A tyrosine sits on a β-strand among hydrophobic, polar and acidic neighbours, offering a binder both an aromatic ring and a hydrogen-bonding group. It belongs to the target, a Haloferacaceae protein annotated as a Tat (twin-arginine translocation) pathway signal sequence.

Target sequence: MSSIYSRRNVLRVCGAGLCLGITGLGGCSEVLSSRELGHFVEVFNLMKSTETFVVEVTNRDGERLYRREFRLSGDKGEEGTEAFSGVPARITVTSDRYGTIRRKWPETDCGSNSAGGADLYLTAKGVQVQPDCSTQYLE

The starting binder was a nanobody: QVQLQESGGGLVEAGGSLRLSCLGSGLSVSFLEMGWFRQAPGKEREFVASIGRSGGSTNYADSVKGRFTISRDNAKNTVYLQMSSLKPEDTAVYYCAGLAGDEILVWGQGTQVTVSS

A model of the two together, with the target as the first chain:
């Protein structure tokens, strides 16, 4: 074993609320809280024109989980939008171009490292949706 | 608008390897799921491989599993197809494609791959 001594660490991982091994950091529970995975949308305007549109995500009961207005020039996208919680079921996109378009939230098994998101594409044929298994955390 | 340009095709002996590249311009290919398709003379264009936006989700046609690897470098706006253990049956024009959901948004111009026996 070269160079680096194998101390498991002066610093310990405080999983499950345990902060043992972090000497002098008595209040580490907030720093070491598990981060919760969140759902998200990313939007991409594949039209030539600037598009202004509203994206709303609702659960099965119609409760709003997410809503944001976007204004994107042609061939532009917005990634890393704010993550949200709940169990999304439906996406509604509203704009002058499309009126109101409704889509099912894309179902996919993203495993344990992602709650799952949706990529939304504005195209000449309408709104296309695909699942996105990137990792996003609630803030 | 989005344009895709393939390169790296050519003549190779059976058992050989080639690496195809697909360079995007206009729209960043990082917005799209990307795929490779191929078309042999007299046949319909068929799926070869696809890769999700982040590079982690890949799919392959059964005929190429274990021999071909799709990858992407979003910083270079480029998608790759590493082809190994090539067979004469792999002879085709190979097309890169950008996908938005179920829609194929754009095709590349194609690059010829010829595998001699």
């Amino acid at each position: 074993m070269s160079s680096i001594y194998s101390r498991r660490n002066v610093l310990r991982v405080c999983g499950a609320g345990l902060c043992l091994g972090i000497t002098g950091l008595g209040g580490c529970s907030e720093v070491l809280s598990s981060r919760e995975l969140g759902h998200f949308v990313e939007v991409f305007n594949l039209m030539k024109s600037t598009e202004t549109f509203v994206v709303e995500v609702t659960n099965r009961d119609g409760e709003r989980l997410y809503r944001r207005e976007f204004r994107l020039s042609g061939d532009k996208g917005e990634e890393g939008t704010e993550a949200f919680s709940g169990v999304p079921a439906r996406i509604t996109v509203t704009s002058d171009r499309y009126g109101t378009i409704r889509r099912k939230w894309p179902e996919t098994d993203c495993g344990s490292n992602s709650a799952g998101g949706a990529d939304l594409y504005l195209t000449a044929k309408g709104v296309q949706v695909q699942p996105d298994c990137s990792t996003q955390y609630l803030e | 608008q989005v344009q895709l340009q393939e390169s790296g095709g050519g003549l190779v002996e059976a058992g050989g390897s080639l690496r195809l590249s697909c360079l995007g311009s206009g729209l960043s290919v990082s917005f799209l799921e990307m795929g490779w398709f191929r078309q042999a003379p007299g046949k319909e264009r068929e799926f070869v491989a696809s890769i999700g936006r982040s590079g982690g989700s890949t799919n392959y046609a059964d005929s190429v599993k274990g021999r071909f690897t799709i990858s992407r470098d979003n910083a270079k706006n480029t998608v790759y197809l590493q082809m190994s253990s090539l067979k004469p049956e792999d002879t085709a024009v190979y097309y890169c494609a950008g996908l938005a959901g179920d829609e194929i948004l754009v095709w590349g111009q194609g690059t010829q791959v010829t595998v001699s026996s």

All structures and effects described here came from structure prediction, and binding was never measured. Residues are numbered sequentially along each chain, not by an antibody scheme.

That tyrosine, Tyr121, initially contacted binder Phe31 and Leu32 in CDR1 and Ala100 in CDR3. In CDR2, Arg53 faced a cluster of target carboxylates. Each trial mutated the best design so far, called the parent.

In the first trial, L27V/L99M/A100D/G101N sharply decreased predicted affinity. In the parent, binder Leu27 lay against target Leu46 and Asp75, and the Gly101 backbone hydrogen-bonded to target Gln130. Replacing Ala100 with a carboxylate beside the tyrosine may have been costly, but the variant could not be placed reliably, and no mutation could be singled out.

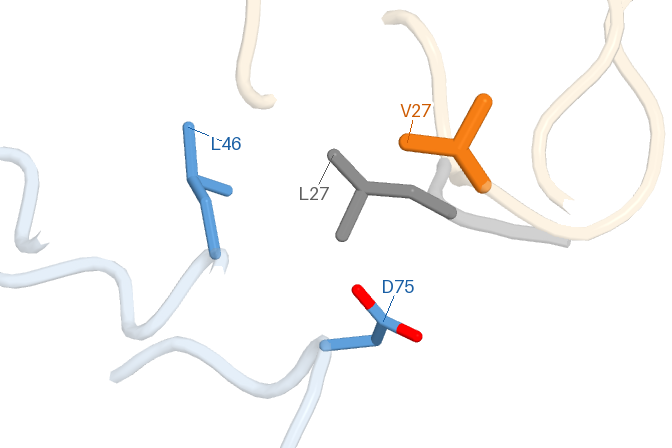
L27V near target Leu46 and Asp75, overlaid on the parent's pose, with the old side chain gray, the new one orange and target residues blue. Dashes in these pictures mark polar contacts in a single prediction; the text counts only contacts that most of the models share.

L32G also came out far behind in the prediction. Binder Leu32 had rested on target Tyr121, and the glycine variant had no dependable pose. Removing the side chain probably sacrificed packing and loosened CDR1.

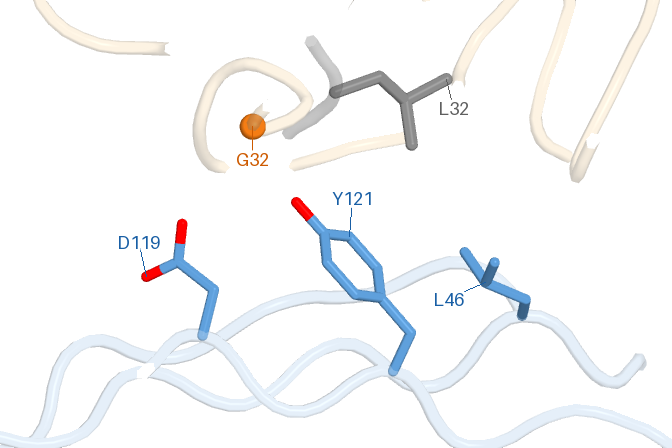
L32G with target Leu46, Asp119 and Tyr121.

L32F was predicted to weaken binding. The ring reached target Leu46 as well as Tyr121, but binder Glu103 lost its hydrogen bond and packing with target Thr123. The local gain apparently came at the expense of CDR3.

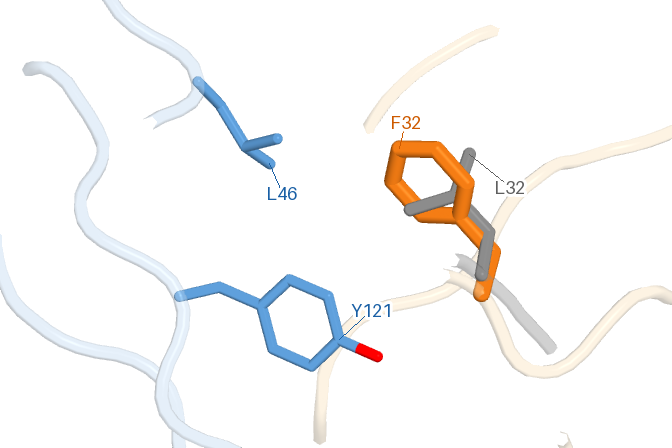
L32F beside target Leu46 and Tyr121.

With L27M/F31W/G101L/D102T, predicted affinity decreased steeply. Binder Phe31 had fitted against target Phe44 and Lys76, while Gly101 bonded to the target through its backbone. Extra bulk at either position might have interfered, though no trustworthy complex emerged to show it.

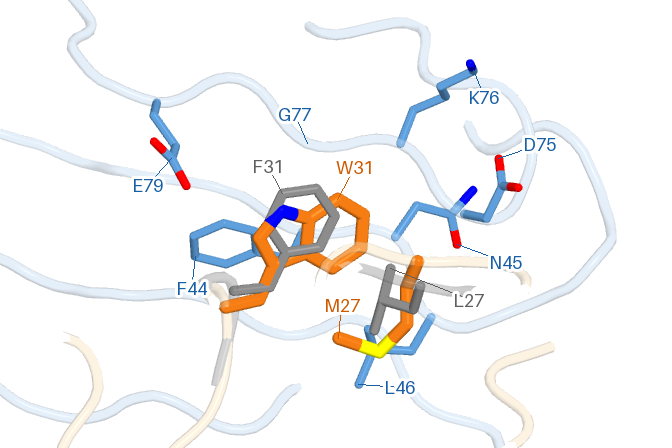
F31W and L27M with target residues including Phe44, Leu46 and Lys76.

E33N came out ahead in the prediction and became the parent. In CDR1, Glu33 had only grazed target Gln130, whereas Asn33 packed against it and formed a hydrogen bond. A shorter, neutral side chain seemed to suit this spot better.

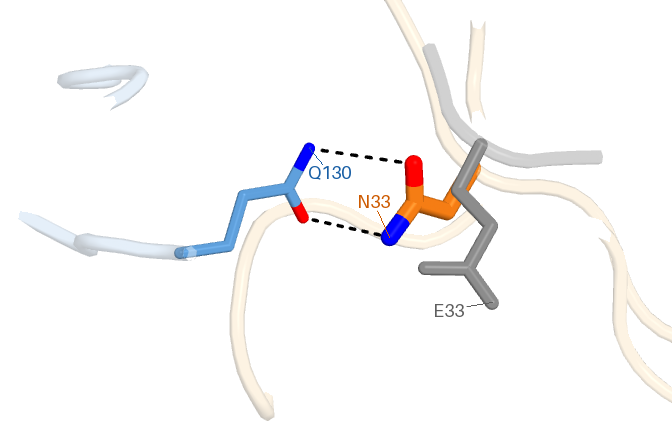
E33N beside target Gln130.

G52V left predicted affinity essentially unchanged and was not kept. Neither residue at this CDR2 position made steady contact with the target.

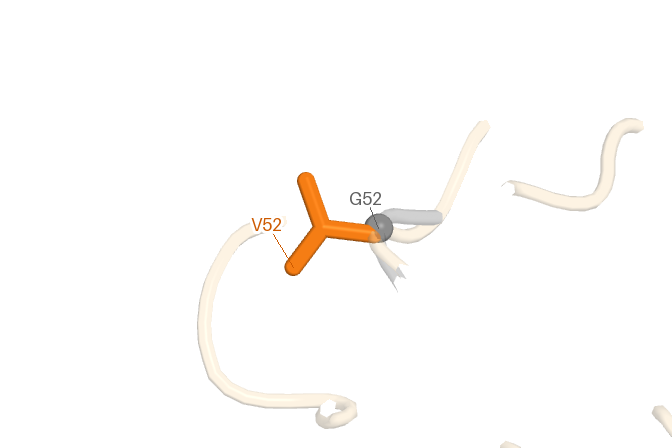
G52V, with no target residue close enough to draw.

L32A was predicted to weaken binding greatly. Alanine still touched target Tyr121, but binder Phe31 lost contact with target Lys76, and binder Glu103 with target Thr123. Together with the glycine result, this suggested that a small residue here supported the surrounding loops poorly.

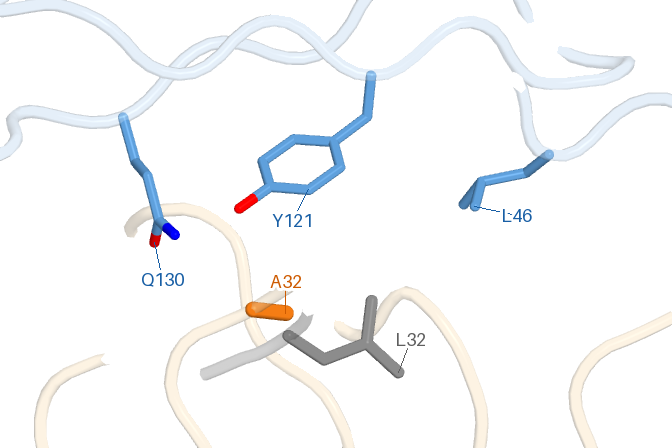
L32A with target Leu46, Tyr121 and Gln130.

F31R/L32F/G52V/L105I increased predicted affinity, and all four mutations were carried forward. Binder Arg31 preserved the packing on target Phe44 and Lys76, adding a salt bridge to Glu78 and a hydrogen bond to the Asp75 backbone. Arginine can do both jobs because its charged tip sits on a long aliphatic stem. Binder Phe32 lay against target Leu46 and Tyr121, Ile105 retained the contact with Leu46, and Val52 still had no steady partner. The binder's Asp102 backbone also gained a hydrogen bond to target Gln128. Arg31 was a plausible source of the gain, since L32F and G52V had not helped alone, but the trial did not isolate it.

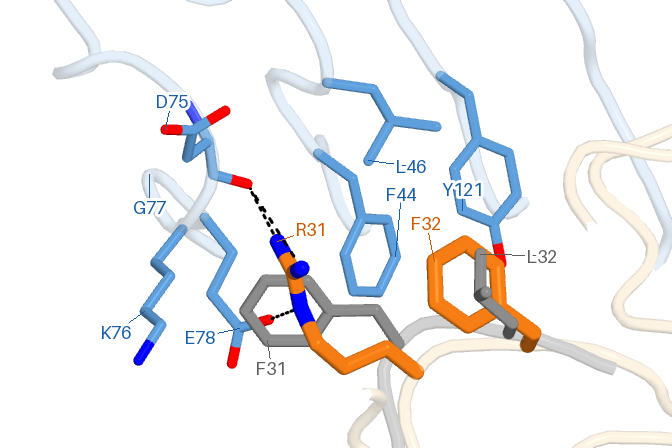
F31R and L32F with target residues including Phe44, Leu46, Glu78 and Tyr121.

R53Y fell far behind the new parent in the prediction. Binder Arg53 had leaned on target Phe44 and formed salt bridges with Asp119 and Asp132. Tyrosine cannot supply that positive charge, which may explain why no convincing pose remained.

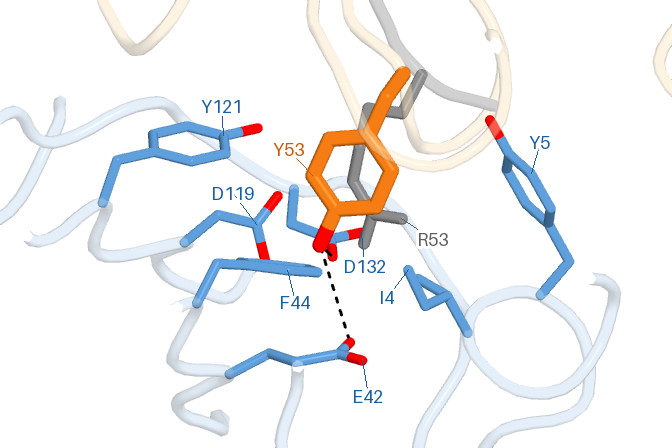
R53Y with target residues including Glu42, Phe44, Asp119 and Asp132.

R31G caused a large decrease in predicted affinity. The backbone hydrogen bond to target Tyr121 survived, but the packing on Phe44 and Lys76 vanished, along with the bonds to Asp75 and Glu78. New contacts in CDR2 evidently could not replace the side chain.

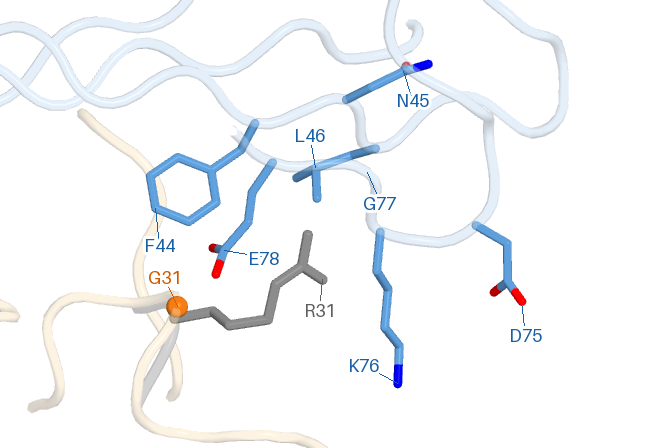
R31G with target residues including Phe44, Asp75, Lys76 and Glu78.

N33L was predicted to strengthen binding and was kept. Leucine traded the hydrogen bond to target Gln130 for packing against the same residue. Binder Val52 now reached target Pro131 and Asp132, and binder Arg53 met target Glu42. A closer fit across the neighbouring loops probably outweighed the lost bond.

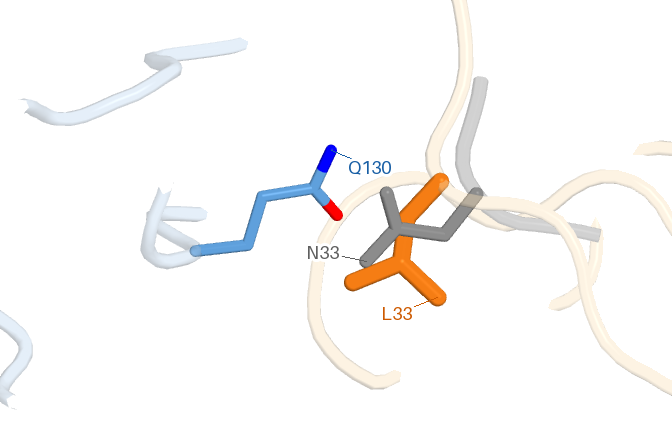
N33L beside target Gln130.

S54R came out level in the prediction, so serine stayed. In CDR2, Ser54 had hydrogen-bonded to target Asp132 and the Cys133 backbone. Arginine kept only the backbone bond to Asp132 from that set, but added packing on target Phe40, a salt bridge to Glu42 and hydrogen bonds to Thr135 and Gln136. The cost of ordering and desolvating a long side chain may have cancelled these gains.

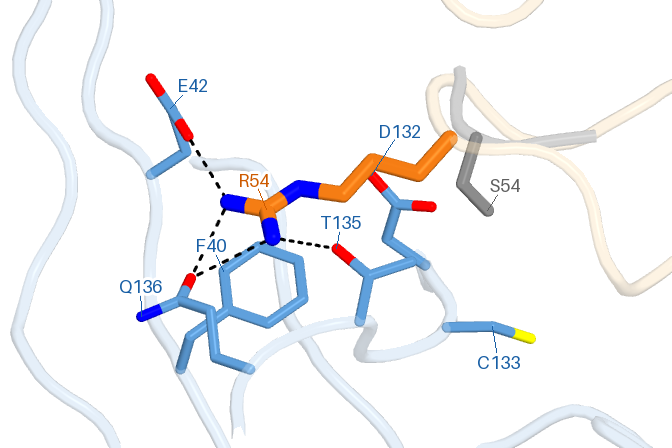
S54R with target Phe40, Glu42, Asp132, Cys133, Thr135 and Gln136.

L99G made no appreciable difference to predicted affinity and was set aside. Both leucine and glycine at this CDR3 position merely brushed target Tyr121 and Gln130, so there seemed little to lose.

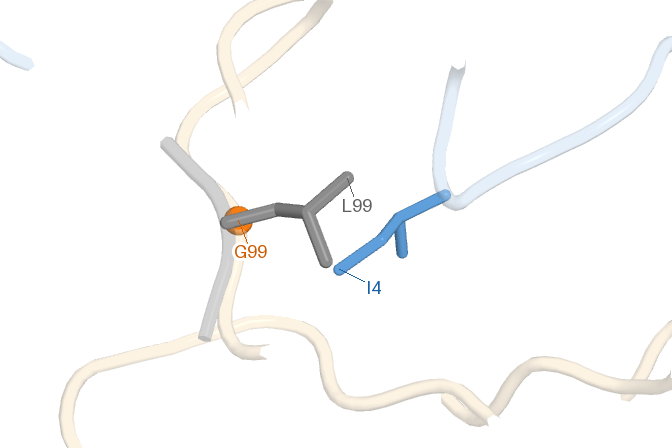
L99G near target Ile4.

After E103F, predicted binding was about the same, and the parent stood. Phenylalanine gave up the contacts with target Thr123 but still lay along Lys125 and Gln128. The Thr123 hydrogen bond thus looked dispensable here, a reason not to blame its loss alone for the earlier results at binder position 32.

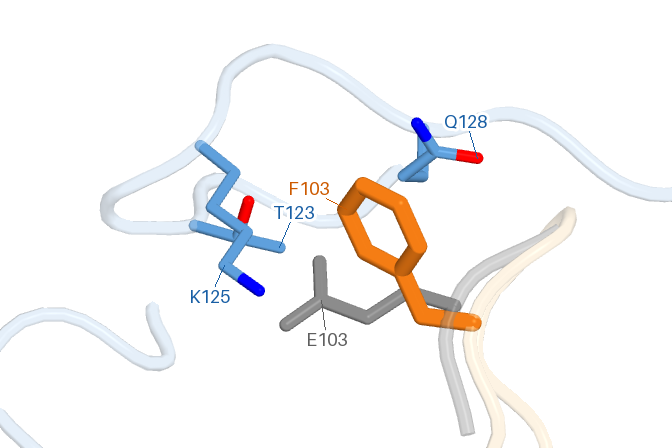
E103F with target Thr123, Lys125 and Gln128.

R31F/L33E/D102R/E103R greatly decreased predicted affinity. It restored two starting residues, removing the partner of target Glu78 and the leucine against Gln130, and reversed two CDR3 charges. Repulsion between binder Arg103 and target Lys125 was conceivable, but without a reliable pose the causes could not be separated.

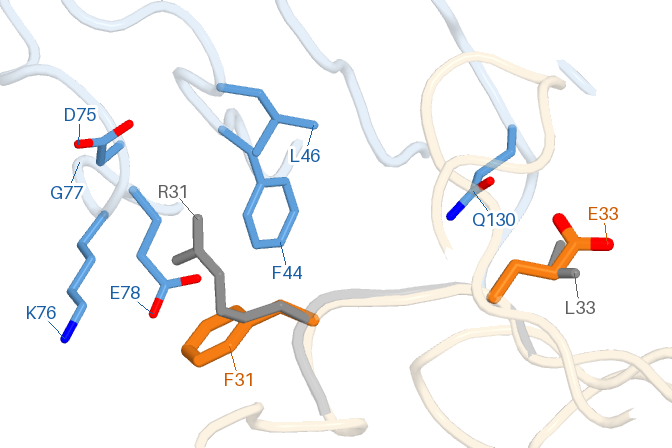
R31F and L33E overlaid on the parent's pose, with target residues including Phe44, Glu78 and Gln130.

R31K/F32I/R53I/E103K came out far behind in the prediction. The nanobody adopted a different pose, in which positions 31, 32 and 53 had no steady contacts and Lys103 only skimmed target Lys76, Gly77 and Glu78. Retaining a positive charge at position 31 was not enough to preserve the interface amid these changes.

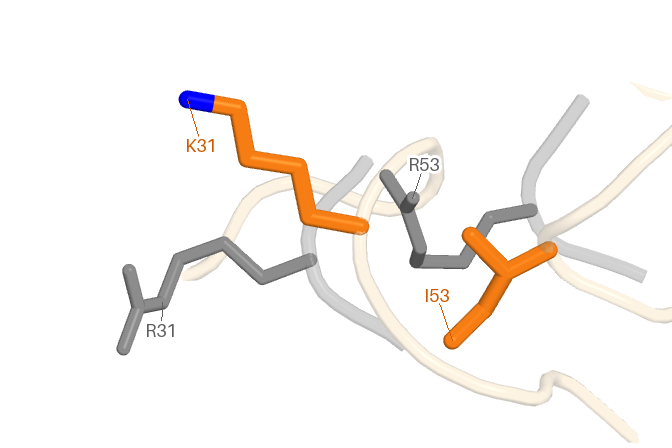
R31K and R53I, with the parent laid onto the new pose and no target residue close enough to draw.

L33F was predicted to weaken binding. The ring contacted target Gln130 and Pro131, while binder Val52 lost its own contact with Pro131. The larger residue may simply have displaced its neighbour.

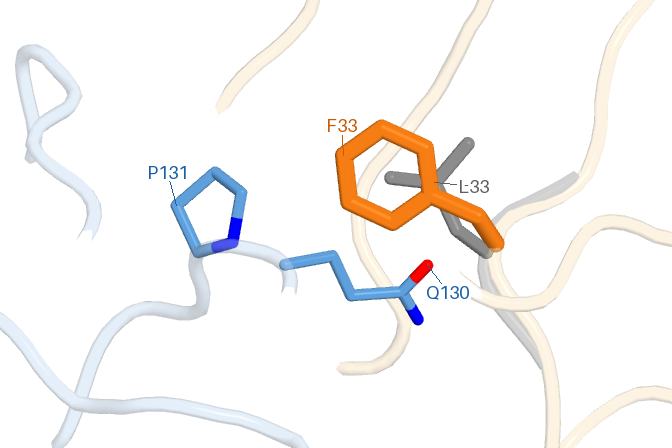
L33F beside target Gln130 and Pro131.

The best design was therefore the parent produced by N33L. It differed from the start by F31R/L32F/E33L/G52V/L105I and came out far ahead of it in the prediction, with a confidently modelled interface.

Final sequence: QVQLQESGGGLVEAGGSLRLSCLGSGLSVSRFLMGWFRQAPGKEREFVASIVRSGGSTNYADSVKGRFTISRDNAKNTVYLQMSSLKPEDTAVYYCAGLAGDEIIVWGQGTQVTVSS

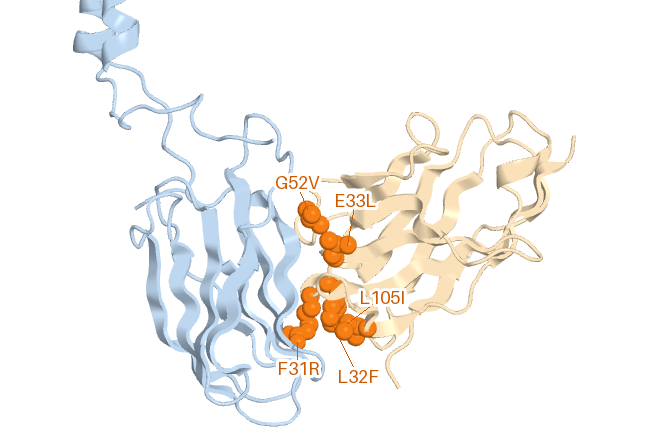
The final complex, with the target pale blue, the binder pale orange and side chains that differ from the start as orange spheres.

The predictions favored a binder with two arginines, each combining packing on target Phe44 with charge pairing: Arg31 with target Glu78, and Arg53 with target Asp119 and Asp132. Binder position 32 called for a substantial hydrophobic residue against target Tyr121, although phenylalanine came out ahead only alongside other mutations. Position 33 did best with a medium-sized, neutral side chain against target Gln130, leucine above all. Backbone hydrogen bonds from CDR3 to target Gln128 and Gln130 extended the interface, as did Val52 on target Pro131 and Ile105 on target Leu46, while binder positions 54, 99 and 103 each tolerated the single substitution tried. The predictions disfavored stripping the side chain from position 31, shrinking position 32, replacing Arg53, and placing an acid or an aromatic ring at position 33.